The target is a bacterial periplasmic binding protein domain-containing protein.

Target sequence: MHNSEKIHIIFGKPGNPFWQRMLEGFETHAVRLDFEVQGFFPDKGRDDAQLKLLIEAVESDADLIIVNPNTVNNLMPGLQYATKKNKLIIDLGGKVDEDEAKQKKSDIIPFAP

Starting binder sequence: MSELERKRREGLRNMREVMGNLEEDIKILPGKKSKDELTDREVRRIAGRGLIIAIVKRKLHKGEVVDEAYIRRLMRKVREVHEELDQ

Every structure described here, and every gain, loss or lack of change, is computed rather than measured.

## Mutant 1: A47V+K77Y

A47V+K77Y gives a large predicted loss relative to the starting design, which remains the incumbent. In the binder's third helix, V47 meets target M22, G25 and F26, as alanine did; in the fourth, Y77 keeps the lysine's packing on target R32 and L33. Nearby, however, binder L38, I46 and L51 lose contact with target F18, M22 and A30, respectively. The branched valine may hold the helix away from the target, although the tyrosine could also contribute.

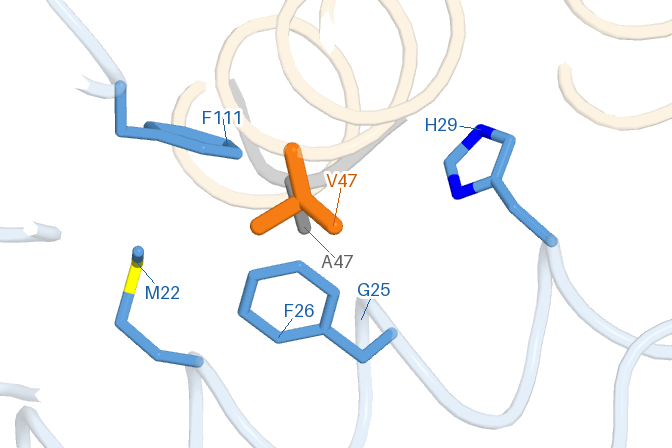
A47V beside target M22, G25, F26 and H29, with the old side chain gray, the new one orange and target residues blue. Only one of the repeated predictions is pictured each time, with dashes for its possible hydrogen bonds; the text follows the consensus of the predictions, so the two can differ.

## Mutant 2: L38Q+I46R

No appreciable change is predicted for L38Q+I46R, and the incumbent stands. Loop residue L38 packs against target F18 and makes a backbone hydrogen bond with target R21, whereas Q38 forms no lasting contact. In helix 3, R46 only grazes target M22, on which isoleucine rested. Binder I28 now reaches target F18, which may offset these losses.

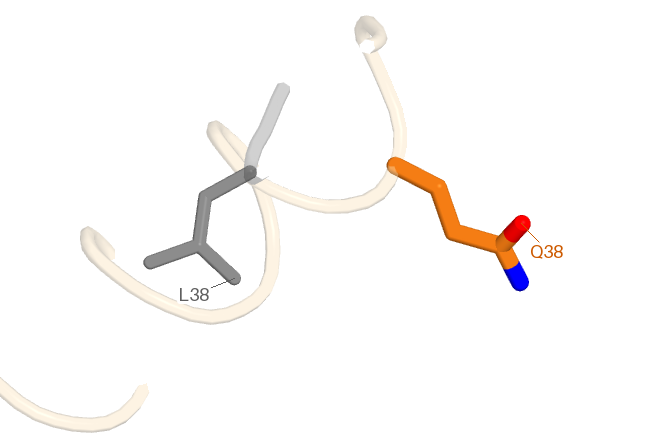
L38Q, with the old binder superposed on the new pose and no target residue near enough to be drawn.

## Mutant 3: G48N

G48N is predicted to be neutral and is not retained. Glycine in helix 3 scarcely reaches target H29; asparagine packs against it and forms a hydrogen bond. Meanwhile, binder R44 loses its backbone hydrogen bond to that histidine, and binder A47 leaves target F26. The new interaction appears to replace existing ones without adding to them.

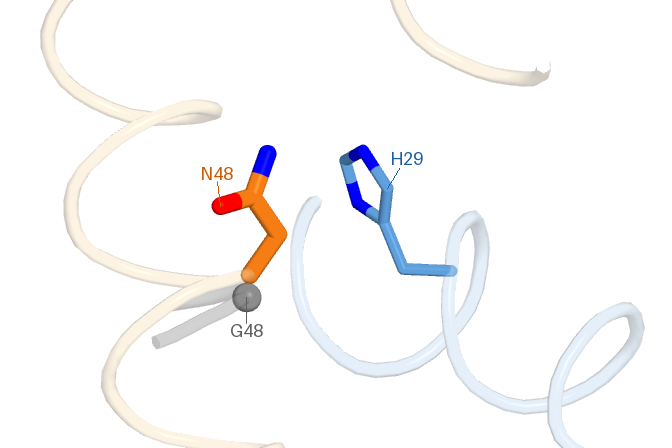
G48N next to target H29.

## Mutant 4: K27V+I53V

With K27V+I53V the prediction is essentially unchanged, so the incumbent stays. In helix 2, K27 lies against target P113, while the shorter valine merely brushes target A112. Position 53 in helix 3 goes from no stable contact to a glancing one with target F111. Both positions seem peripheral in this pose.

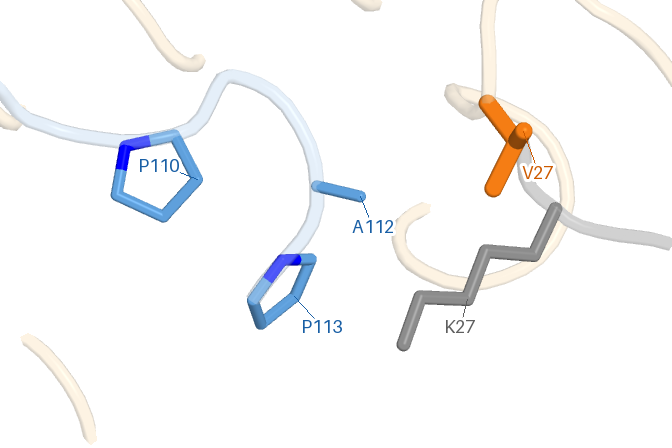
K27V near target P110, A112 and P113.

## Mutant 5: K35Y+A47Y

A large predicted loss follows K35Y+A47Y, and the pair is discarded. Loop residue 35 packs on target F18 as either lysine or tyrosine. Y47 keeps target M22 and F26 but trades G25 for F18, while binder V43 separates from target F18 and M22, and binder L38 from target F18. Together with mutant 1, this suggests that position 47 has little room beyond a methyl group, though neither mutant isolates it.

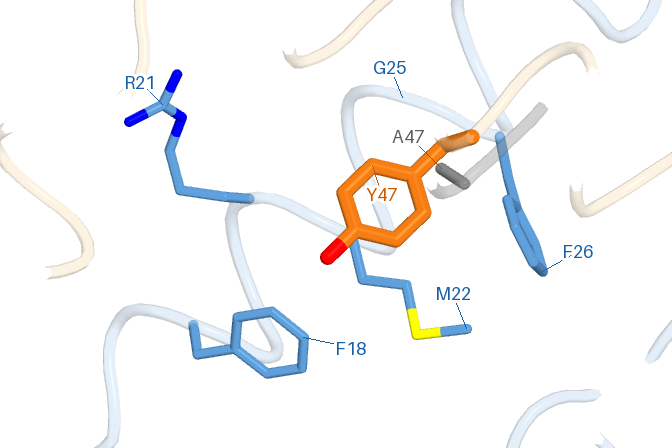
A47Y among target F18, R21, M22, G25 and F26.

## Mutant 6: L51V+L74I

L51V+L74I produces neither a predicted gain nor a loss, leaving the incumbent in place. L51, in helix 3, contacts target F26, H29, A30 and L33; valine retains F26 and H29 and picks up target F35. In helix 4, I74 only skims target L33, against which leucine packed. Both replacements remain hydrophobic, which may explain why the rearrangement is tolerated.

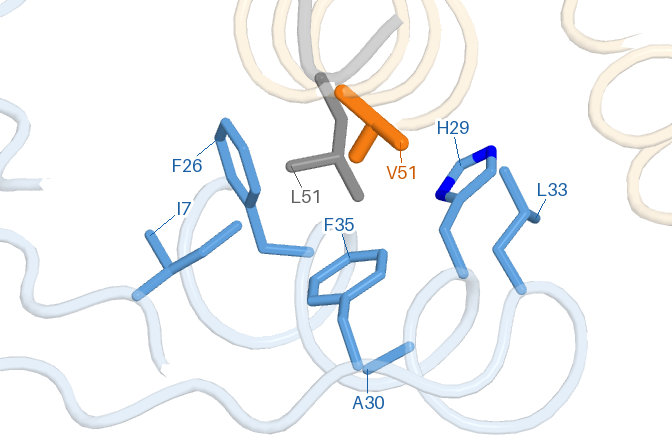
L51V with target I7, F26, H29, A30, L33 and F35.

## Mutant 7: R44K+L74Q

The predicted effect of R44K+L74Q is negligible, and neither substitution is kept. K44, in helix 3, preserves the positive charge and the backbone hydrogen bond with target H29, and adds packing on target G25. Q74 lies against target L33 as leucine did, presumably through its methylene groups, so position 74 need not be strictly nonpolar.

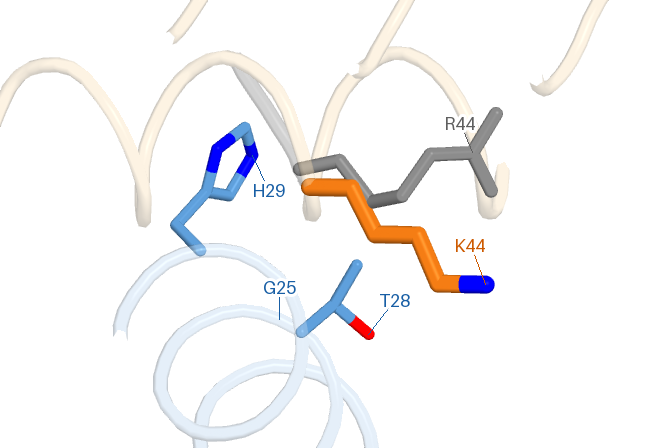
R44K alongside target G25, T28 and H29.

## Mutant 8: I46Y+K57I

I46Y+K57I is predicted to match the incumbent and does not replace it. Y46 exchanges packing on target M22 for marginal contact with M22 and P113. Farther along helix 3, I57 extends the lysine's contact with target I109 to L88 and I90, while binder R58 loses target L64. Isoleucine suits this aliphatic patch, but any benefit may be cancelled by the contacts given up.

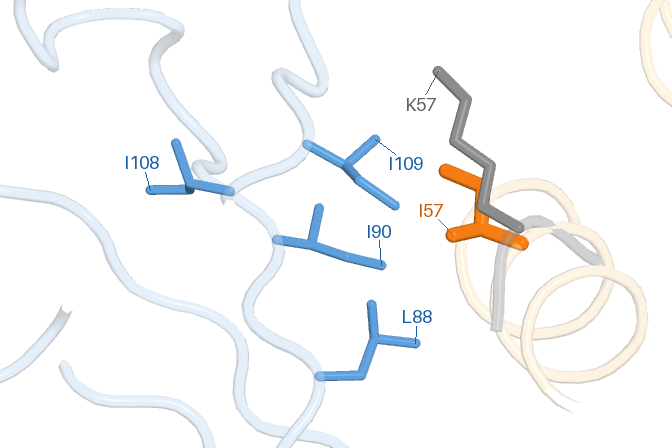
K57I facing target L88, I90, I108 and I109.

## Mutant 9: I46E+K62A

For I46E+K62A, the prediction holds level and the incumbent is kept. E46 abandons target M22, and A62, also in helix 3, gives up the lysine's faint contact with target E5. Arginine, tyrosine and glutamate have now all been tolerated at position 46, implying that the isoleucine's packing contributes little.

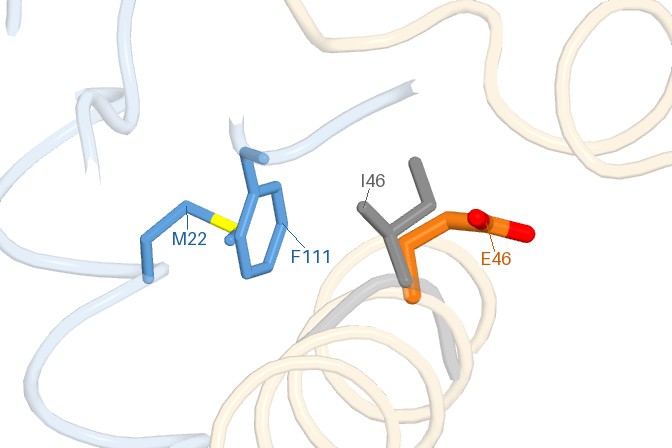
I46E near target M22 and F111.

## Mutant 10: L74G+E84I

L74G+E84I incurs a predicted loss and is dropped. Both substitutions lie in helix 4: G74 has almost no contact with target L33, where leucine packed, and I84 cannot form the glutamate's salt bridge with target R32. Because isoleucine and glutamine are tolerated at position 74, removing the side chain, with glycine's tendency to destabilize helices, is a plausible cause. The lost salt bridge may also matter.

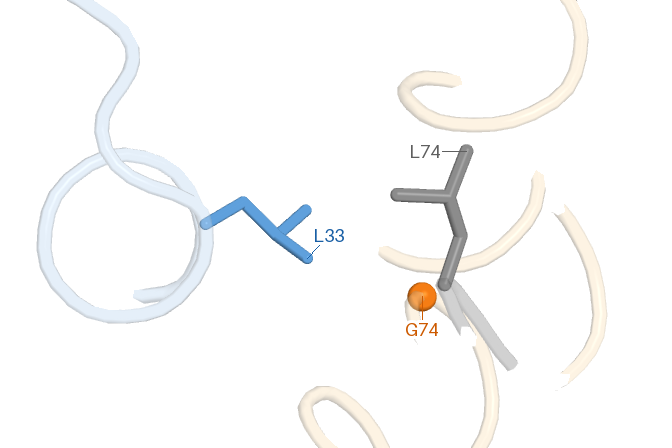
L74G opposite target L33.

## Mutant 11: I26E+G50A

I26E+G50A yields a predicted gain and becomes the incumbent. In helix 2, E26 largely withdraws from target F111, on which isoleucine packed. In helix 3, A50 packs against target F26 and F111, where glycine hardly made contact. Binder I28 also gains target F18, while binder R58 loses its salt bridge to target D63. The added methyl group plausibly fills a gap between the aromatic rings and steadies the helix, but its effect cannot be separated from that of I26E.

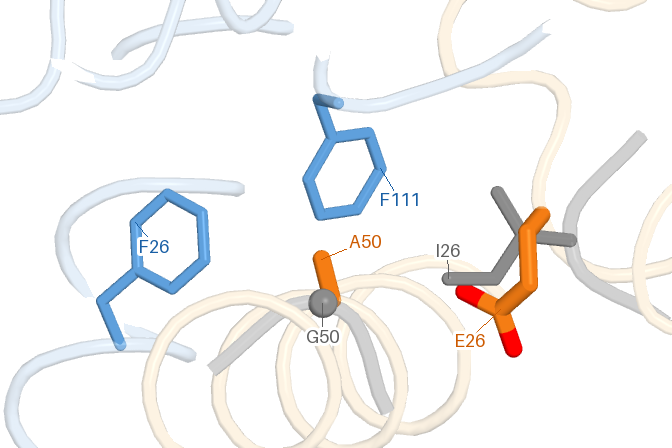
G50A and I26E with target F26 and F111.

## Mutant 12: H61R+H82N

A predicted gain results from H61R+H82N, and both substitutions are carried forward. R61, in helix 3, keeps the histidine's packing on target L88 and I109 and adds a salt bridge to target D107. N82, in helix 4, preserves the hydrogen bond to target H29 but no longer packs against it. Arginine can lay its aliphatic stem on a hydrophobic surface while its tip reaches a carboxylate, a likely though unisolated source of the gain.

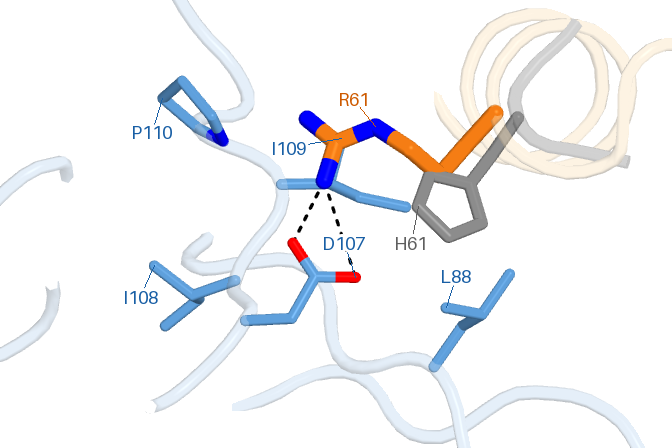
H61R beside target L88, D107, I108, I109 and P110.

## Mutant 13: L51V+L85E

L51V+L85E shows a predicted loss, so mutant 12 remains the incumbent. Compared with leucine, V51 keeps target F26 and L33, loses H29 and A30, and gains F35, which binder I55 no longer contacts. In helix 4, E85 packs on target T28, which leucine only grazed. Since L51V is tolerated in mutant 6, the loss may reflect L85E or the changed background; the contacts do not settle which.

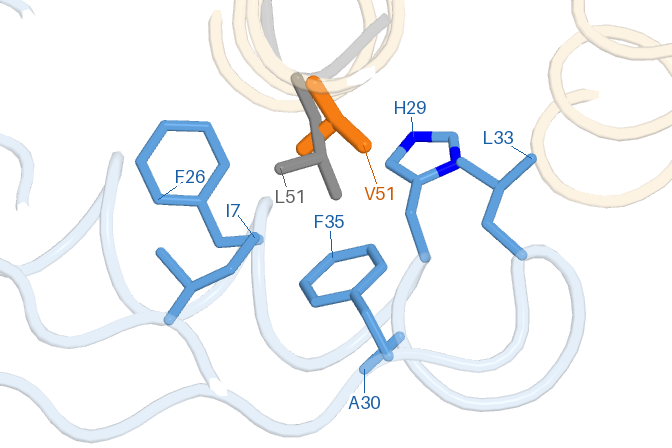
L51V amid target I7, F26, H29, A30, L33 and F35.

## Mutant 14: P30K

P30K alone brings a predicted gain and is adopted. Proline in helix 2 has no persistent target contact, and lysine only brushes target G93 and G94. The larger changes occur elsewhere: binder M15 and L22 replace E26 on target P113, and binder L29 reaches target F18, while binder K57 and K62 lose packing on target F111 and L88, respectively. The benefit is probably indirect, with removal of the rigid proline letting this part of the binder settle against the target.

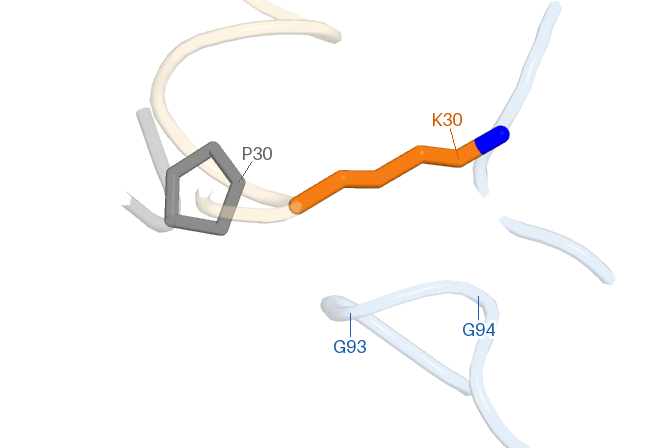
P30K near target G93 and G94.

## Mutant 15: K30R+E84M

The prediction barely moves with K30R+E84M, and the incumbent is retained. R30, like lysine, only skirts target G93 and G94, consistent with an indirect role for this position. M84 forfeits the salt bridge to target R32, and binder K77 now sits close to that like charge. The bridge thus appears dispensable here, which points toward L74G as the more likely liability in mutant 10.

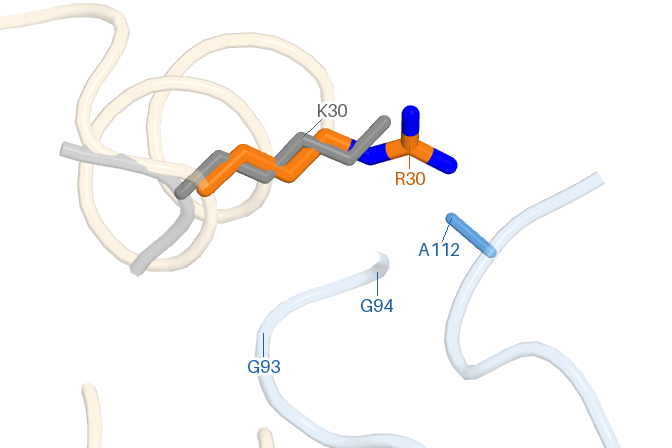
K30R with target G93, G94 and A112.

## Mutant 16: I53V+K77L

I53V+K77L leaves the predicted outcome about the same and is not adopted. I53 packs on target F111 in the incumbent, and valine does likewise. L77 reproduces the lysine's packing on target R32 and L33. Elsewhere, binder L29 and K30 gain target L92 and G94, while binder M15 and L22 leave target P113. Position 77 apparently needs no charge, which makes A47V the stronger suspect in mutant 1, although tyrosine is bulkier than leucine.

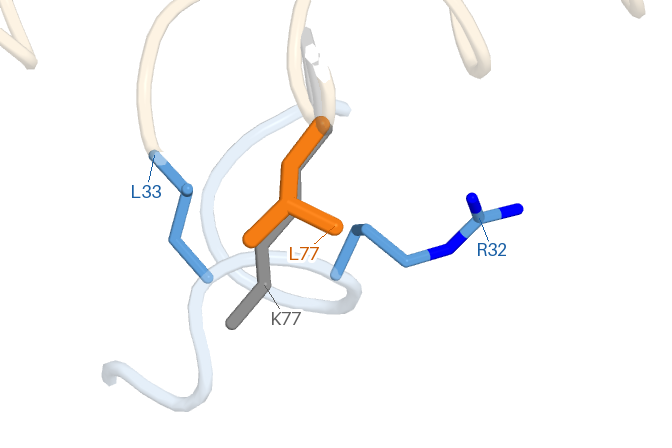
K77L against target R32 and L33.

## Final design

The best design is mutant 14, which carries I26E+P30K+G50A+H61R+H82N. It shows a large predicted gain over the starting design, and its interface is modelled with confidence.

Final binder sequence: MSELERKRREGLRNMREVMGNLEEDEKILKGKKSKDELTDREVRRIAGRALIIAIVKRKLRKGEVVDEAYIRRLMRKVREVNEELDQ

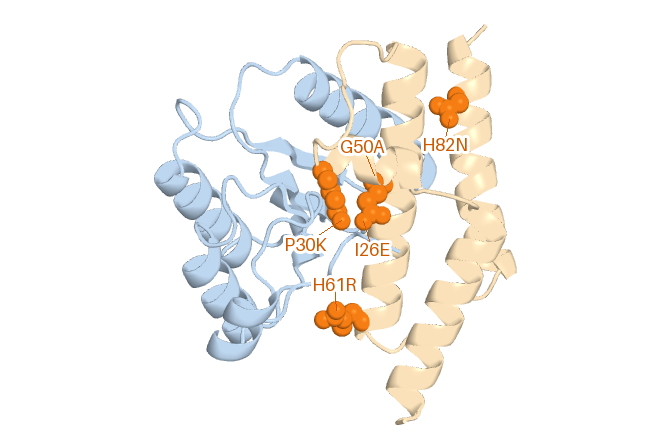
The final complex, with the target pale blue, the binder pale orange and side chains that differ from the start shown as orange spheres.

## What the predictions favor

Binder helix 3 carries the modelled interface, with V43, A47, A50 and L51 covering a largely hydrophobic target surface formed by F18, M22, G25, F26, L33 and F111. The predictions favor alanine at 47, alanine over glycine at 50, and an aliphatic residue at 51, where leucine is the safer choice. Evidence for these preferences comes from paired substitutions.

Around this core, the favored design pairs binder D40 with target R21, R58 with target E5, and R61 with target D107, though only position 61 among these is varied. Helix 4 supplies a side chain at 74 to rest on target L33 and a hydrogen-bonding residue at 82 for target H29. In helix 2, lysine or arginine is preferred to proline at 30.

Binder positions 46 and 53 tolerate the substitutions tried, and extra contacts at 48 or 57 bring no net predicted gain in the mutants examined. The predictions chiefly argue against bulk at 47, glycine at 74 and proline at 30, and more tentatively against glutamate at 85.